Swapping residues in a minibinder for a MazF-like toxin

Target, a PemK-like, MazF-like toxin from Salimicrobium: MQVGHLYELLFPYEEKQGGSRRPVFILAVNTEQHNALGLKITHSGPTYNHPYRYRVQDWSHANLDEGSHIQYDRYKRYDNQTLRSRGVLSERDYREIARLFTRYHLL

Starting binder, 76 residues: MSIVRVTIVITVDDGHVTVTITVDADRPLDDRTERLVLRLVLFFYRWALEDARARLRRSGRGGSQRFKFRFEFPVA

The site spans a helical stretch of the target from E91 to L106, a strand and loop from L27 to Q33, and nearby V3, L37, Y75 and R77. The binder meets it mainly with its helix and third strand. All structures here are modeled, and every statement about binding is a prediction from those models, not a measurement. Swaps always name binder residues, and each candidate is made from the running best and compared with it.

1. Problem: What follows from T33Q and F43M, both in the helix? Solution: Predicted affinity decreases, and the starting binder stays. T33 had hydrogen-bonded to target R95, while F43 lay against target L37, Y75, F101, H105 and L106. Flexible methionine may fill that broad patch less well than a ring, but the candidate cannot be placed reliably and either swap could be responsible.

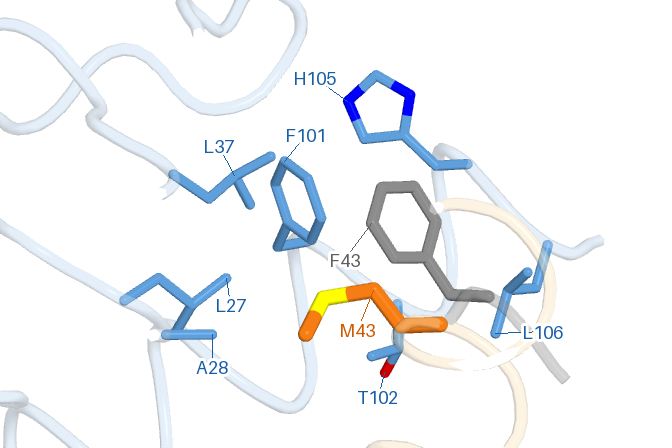
F43M is shown near target L37, F101, H105 and L106, with the old side chain gray, the new one orange and target residues blue. Each close-up shows one of several predicted models, with close polar atoms joined by dashes; some don't hold up in repeat predictions, and the text doesn't count them.

2. Problem: How do K68V and P74L in the third strand fare? Solution: They are predicted to boost binding greatly, and both enter the running best. Position 68 trades backbone hydrogen bonds with target T31 for one to Q33 and packs against E32. Position 74 leaves target E91 and R95 for V3 and Y94, nonpolar partners that suit leucine. Binder M1 now reaches target E91 and Y94, and binder R70 forms a salt bridge with target E32, although D51 loses its bridge to target R77. The strand seems to have reseated, through either swap or both.

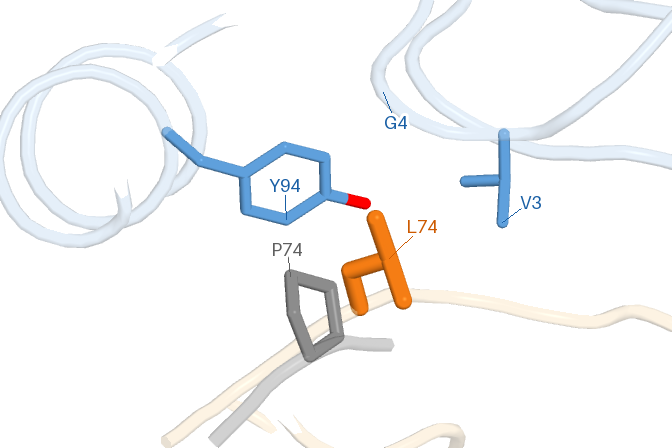
P74L is shown by target V3, G4 and Y94, with the old binder laid onto the new pose.

3. Problem: What do L40S and F44W in the helix do alongside V68Y in the third strand? Solution: The candidate badly underperforms in silico and is dropped. L40 had rested on target T102, F44 on target A28 and L37, and V68 on target E32. Serine removes nonpolar surface and the larger rings may crowd the interface, but no trustworthy pose emerges to check this.

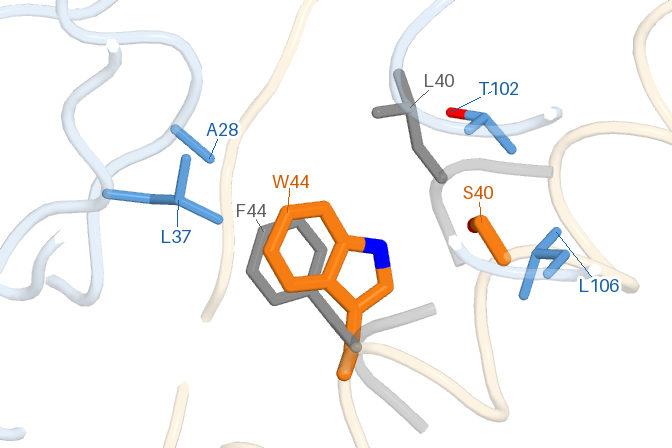
F44W and L40S are shown with target A28, L37, T102 and L106.

4. Problem: What comes of T20D in the second strand and A76S at the C-terminus? Solution: The pair is expected to reduce affinity and is not kept. Neither residue at 20 holds a contact with the target. Serine 76 hydrogen-bonds to target E91 and R95, where alanine only packed, while binder L36 loses touch with R95. These contacts do not clearly explain the decline.

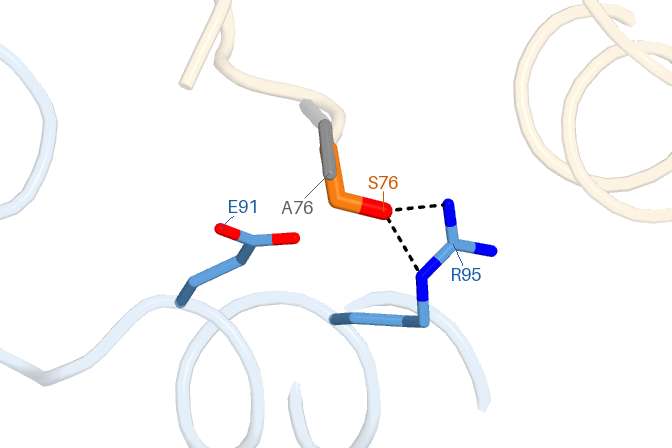
A76S is shown beside target E91 and R95.

5. Problem: How does the binder respond to W47E in the helix and F69N in the third strand? Solution: Predicted affinity increases, and both swaps are carried forward. W47 had packed against target L37 and R77; glutamate forms a salt bridge with R77 and hydrogen-bonds to target Y75. F69 only grazed target E32 and Q33, whereas asparagine hydrogen-bonds to target N30. Polar groups plausibly suit these polar edges, though the swaps' shares cannot be separated.

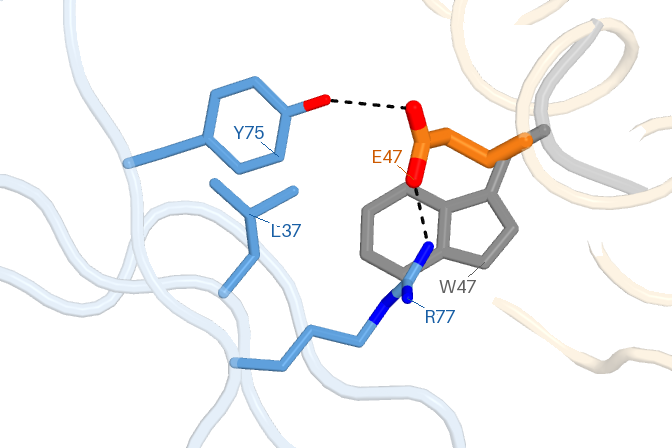
W47E is shown with target L37, Y75 and R77.

6. Problem: What is the effect of D14G in a loop with L40F and L42R in the helix? Solution: The trio is favored by the calculation and joins the running best. L40 touched only target T102, while phenylalanine also reaches L27 and A98. Arginine 42 leans on target L106 as leucine did, and position 14 makes no lasting contact. Fuller nonpolar packing at 40 is a likely, though unisolated, explanation, and binder T33 and R39 lose hydrogen bonds along the way.

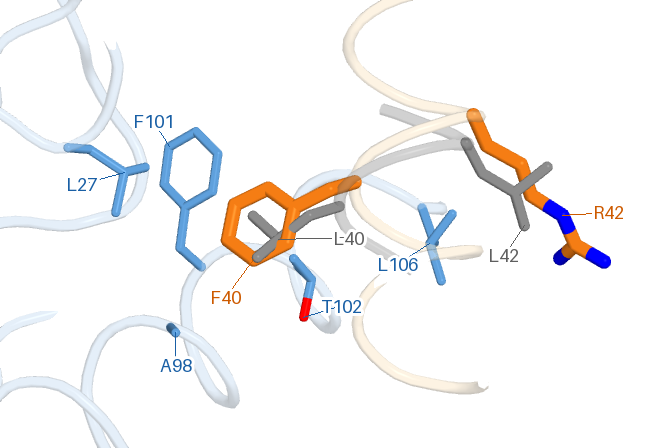
L40F and L42R are shown among target L27, A98, F101, T102 and L106.

7. Problem: What happens with R39Y and F43I in the helix plus E72A in the third strand? Solution: Predicted affinity decreases sharply, so none is kept. The pose shifts as position 39 leaves target T102 and its tyrosine takes over F101 and H105, formerly covered by F43. Isoleucine 43 retains only target L37 and Y75. Alanine 72 keeps the backbone pairing with target V29 but loses T31. Binder L36 and F40 both leave target A98, suggesting a less well seated helix.

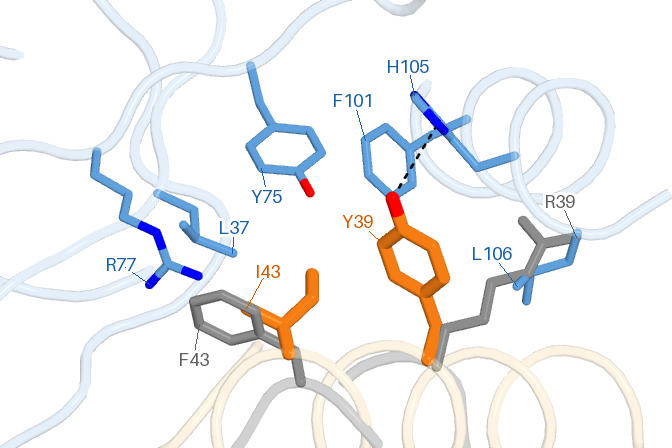
R39Y and F43I are shown by target L37, Y75, F101 and H105, with the old binder laid onto the new pose.

8. Problem: Where do the helix swaps R42F and E47A lead when joined by F71Y in the third strand? Solution: Predicted affinity hardly moves, and the running best stands. Phenylalanine 42 only brushes target L106, and tyrosine 71 packs on target N30 as before. Alanine 47 gives up target Y75 and R77, so the salt bridge appears dispensable, at least in this combination.

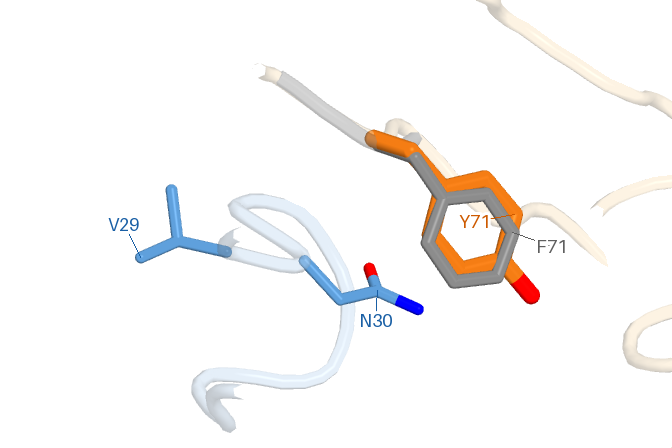
F71Y is shown next to target V29 and N30.

9. Problem: What does E50R in the helix do together with A76S? Solution: The calculation is indifferent, and neither is adopted. Position 50 goes from no stable contact to skimming target Y75. Serine 76 hydrogen-bonds to target R95 and packs on E91, where alanine rested on R95. Such a bond may merely replace one to water.

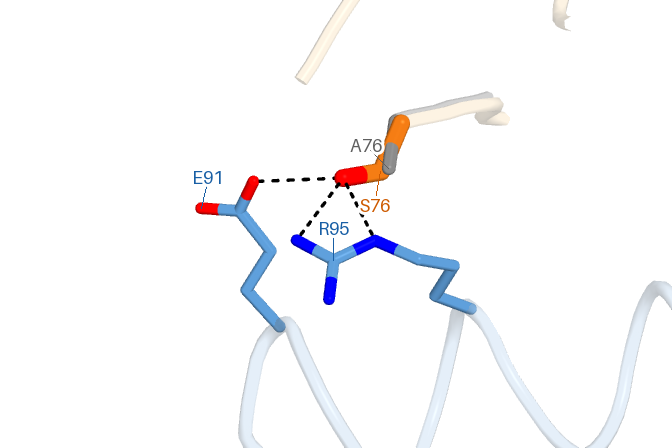
A76S is shown with target E91 and R95.

10. Problem: How does A76S fare with H16P in the second strand? Solution: Binding is predicted to stay about level, so the running best remains. Neither histidine nor proline at 16 engages the target, and serine 76 again meets target E91 and R95 without evident benefit.

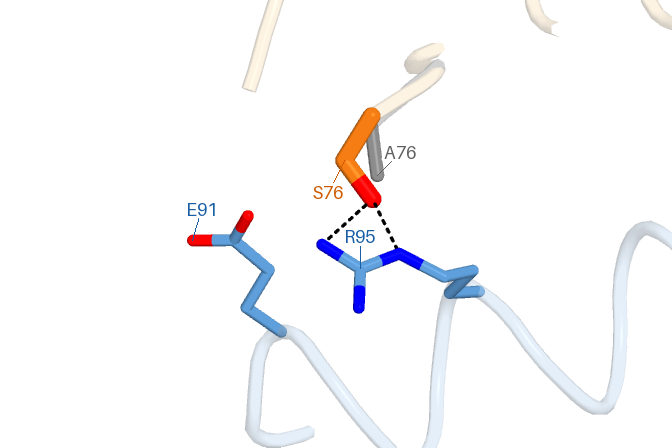
Target E91 and R95 are drawn around A76S.

11. Problem: What do T20D and A76S do on the present running best? Solution: Expected affinity is essentially unchanged, and the pair is set aside. Position 20 still has no target partner, and serine 76 repeats its hydrogen bond to target R95. The same pair was disfavored in candidate 4, so its effect may depend on the surrounding sequence.

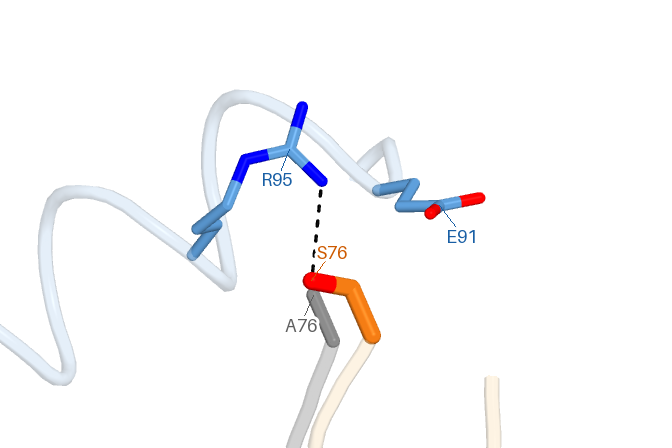
The A76S swap is shown near target E91 and R95.

12. Problem: What results from E72D and L74R in the third strand? Solution: They are predicted to diminish binding and are discarded. The shorter aspartate keeps its backbone pairing with target V29 but no longer packs on T31. Arginine 74 retains leucine's contacts with target V3 and Y94, yet brings a charge to a largely nonpolar spot. Either could account for the loss.

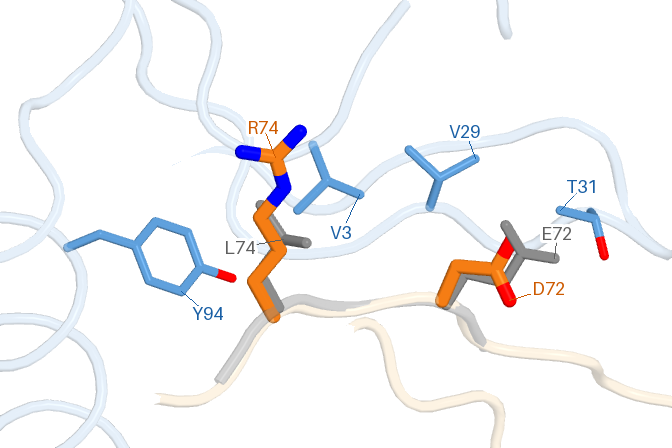
E72D and L74R are shown with target V3, V29, T31 and Y94.

13. Problem: How do E47K in the helix and F73R in the third strand play out? Solution: The calculation strongly disfavors them, and the running best holds. E47 had paired with target R77, and F73 had packed on target A28. Lysine could repel R77 and arginine could be costly to bury near A28, but the modeled placement is too uncertain to confirm either.

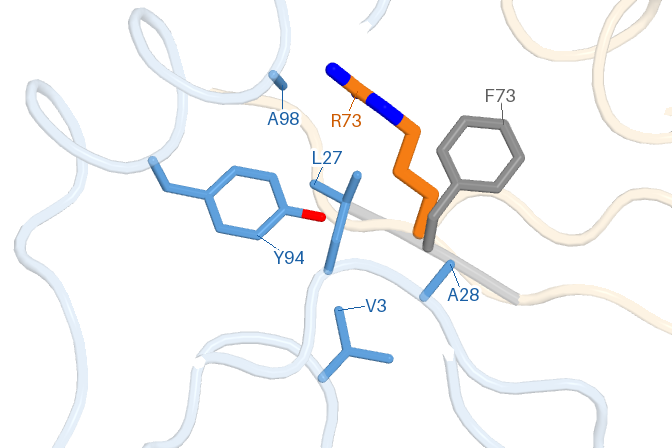
F73R is shown among target V3, L27, A28, Y94 and A98.

14. Problem: What follows from the loop swap G14D with F40Y and R55A in the helix? Solution: The candidate ties in silico and is not adopted. Tyrosine 40 covers target L27, A98 and T102 as phenylalanine did, so either ring seems to serve. Position 14 still has no partner. Alanine 55 loses the hydrogen bond to target Q33, perhaps offset by binder D51 regaining target R77.

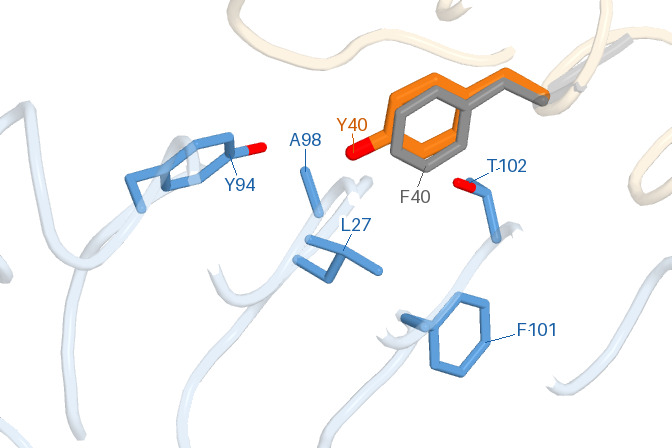
F40Y is shown with target L27, Y94, A98, F101 and T102.

15. Problem: What do R42H and R55E do in the helix? Solution: Predicted affinity holds steady, leaving the running best in place. Histidine 42 rests on target L106, much as leucine and arginine did. Glutamate 55 drops the bond to target Q33, and binder D51 again bridges to target R77. Neither arginine looks essential.

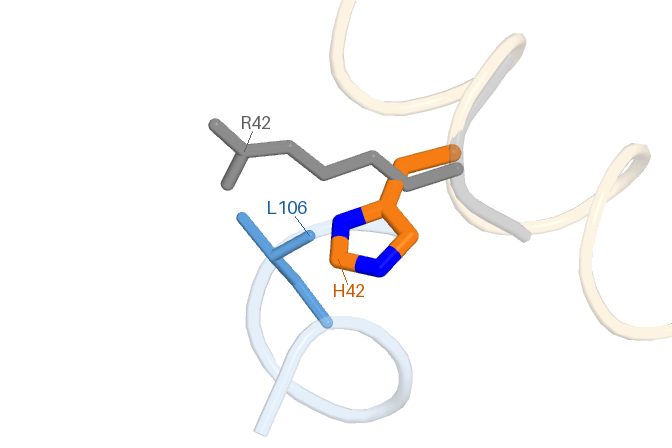
R42H is shown beside target L106.

16. Problem: What comes of F44Y in the helix with F71L and L74N in the third strand? Solution: They are expected to reduce affinity substantially and are rejected. Each keeps its target partners: A28 for 44, N30 for 71, and V3 and Y94 for 74. However, binder M1 loses target Y94, L36 loses target T102, and E47 stops packing on target Y75. Polar groups at 44 and 74, or the missing ring at 71, may loosen the fit.

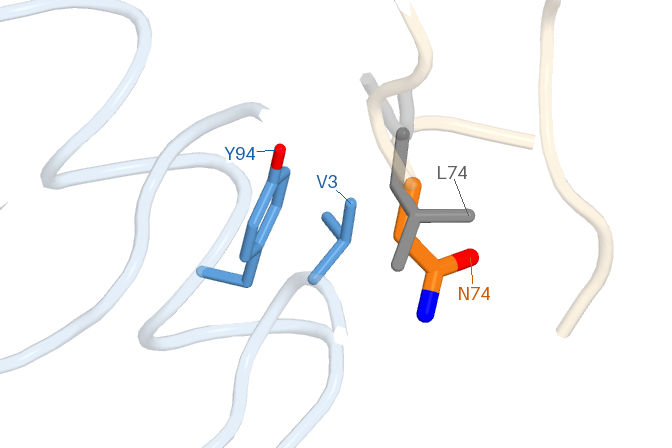
L74N is shown with target V3 and Y94.

17. Problem: How do R55W in the helix and A76K at the C-terminus fare? Solution: The pair underperforms in silico and is left behind. Tryptophan finds no replacement for the bond to target Q33, although alanine and glutamate lost it without evident harm. Lysine 76 only skims target E91 and R95, where alanine packed on R95. Like charge near R95 may contribute, as may binder L36 and F73 losing target T102 and A28.

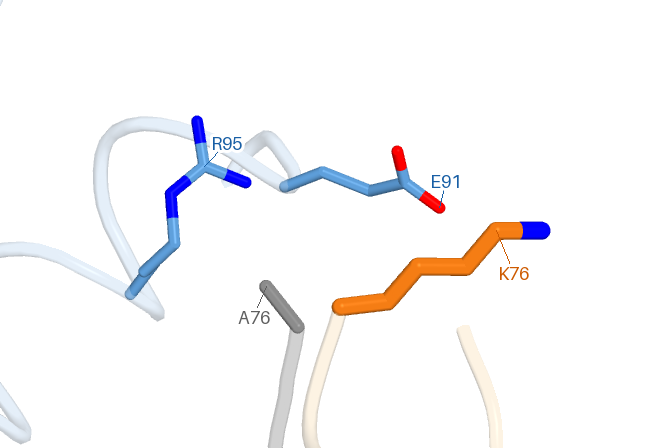
A76K is shown near target E91 and R95.

18. Problem: What is the effect of R55F in the helix with R70H in the third strand? Solution: Predicted affinity falls steeply, and neither swap is kept. Phenylalanine 55 loses target Q33. Histidine 70 preserves the backbone bonds to target N30 and T31, but exchanges the salt bridge with E32 for a hydrogen bond and packing. The lost charge pair is a plausible cause, though an aromatic ring at 55 may also cost something.

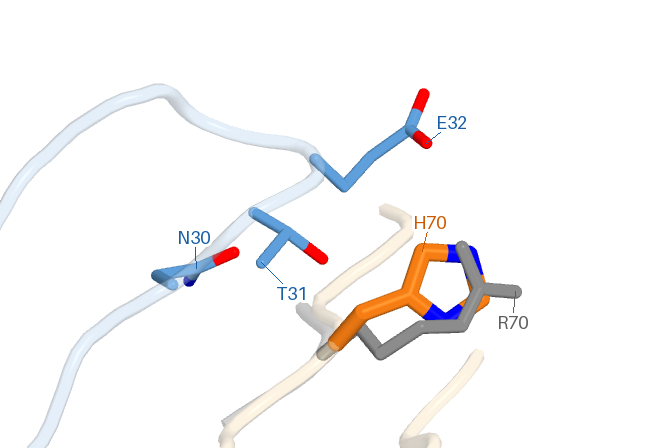
R70H is shown with target N30, T31 and E32.

19. Problem: What happens with M1R at the N-terminus and F43A in the helix? Solution: Binding is predicted to diminish greatly, and the candidate is dropped. Arginine 1 keeps target E91 and hydrogen-bonds to the backbone of L89, but leaves Y94. Alanine 43 gives up target L37, Y75, F101 and H105, and binder L36 and F73 lose packing too. The emptied patch is the likelier cause, though it is not isolated.

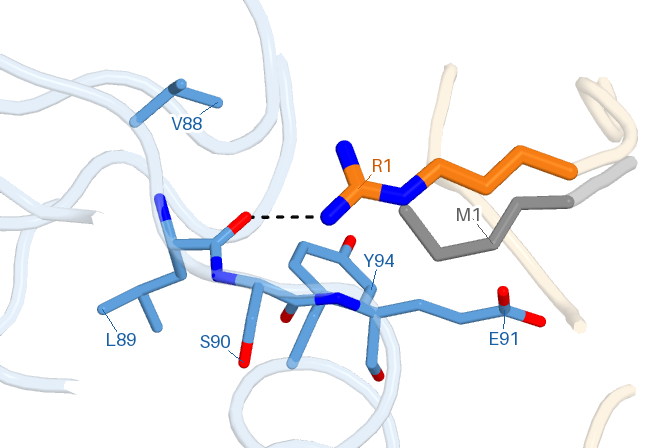
M1R is shown with target V88, L89, S90, E91 and Y94.

The overall best is candidate 6, carrying D14G, L40F, L42R, W47E, K68V, F69N and P74L. It far outperforms the starting binder in silico, with a confidently modeled interface.

Final binder: MSIVRVTIVITVDGGHVTVTITVDADRPLDDRTERLVLRFVRFFYREALEDARARLRRSGRGGSQRFVNRFEFLVA

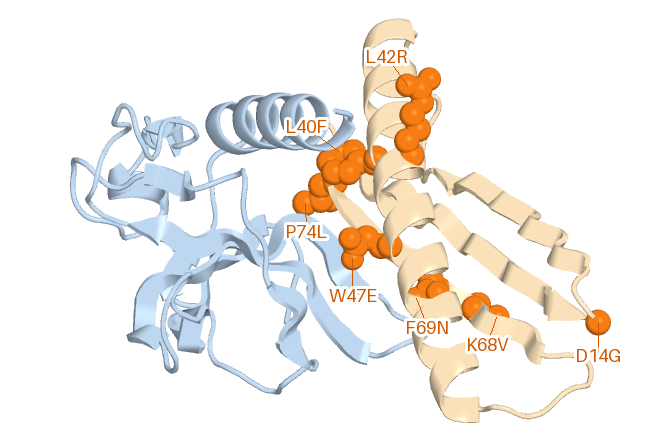
The final complex is shown with the target pale blue, the binder pale orange and side chains that differ from the start as orange spheres.

The predictions favor a nonpolar helix face: phenylalanine at binder 43 against target L37, Y75, F101 and H105, phenylalanine or tyrosine at 40 over target L27, A98 and T102, and L36 alongside. They also favor a third strand paired with the target's backbone at V29 and T31, with binder F44 and F73 on target A28, and L74 and M1 on target Y94. At the polar edge, the favored design sets V68 and R70 against target E32, N69 against target N30, and E72 against target T31.

Binder positions 14, 16, 42 and 50 appear tolerant, 47 accepts glutamate or alanine, and serine at 76 brings no predicted gain. The calculations argue against smaller side chains at 43, serine at 40, larger rings at 44, charged or polar residues at 73 and 74, lysine at 47 or 76, aromatic rings at 55, and giving up R70. Each of these was tried alongside other swaps, so they are inferences about what this target prefers.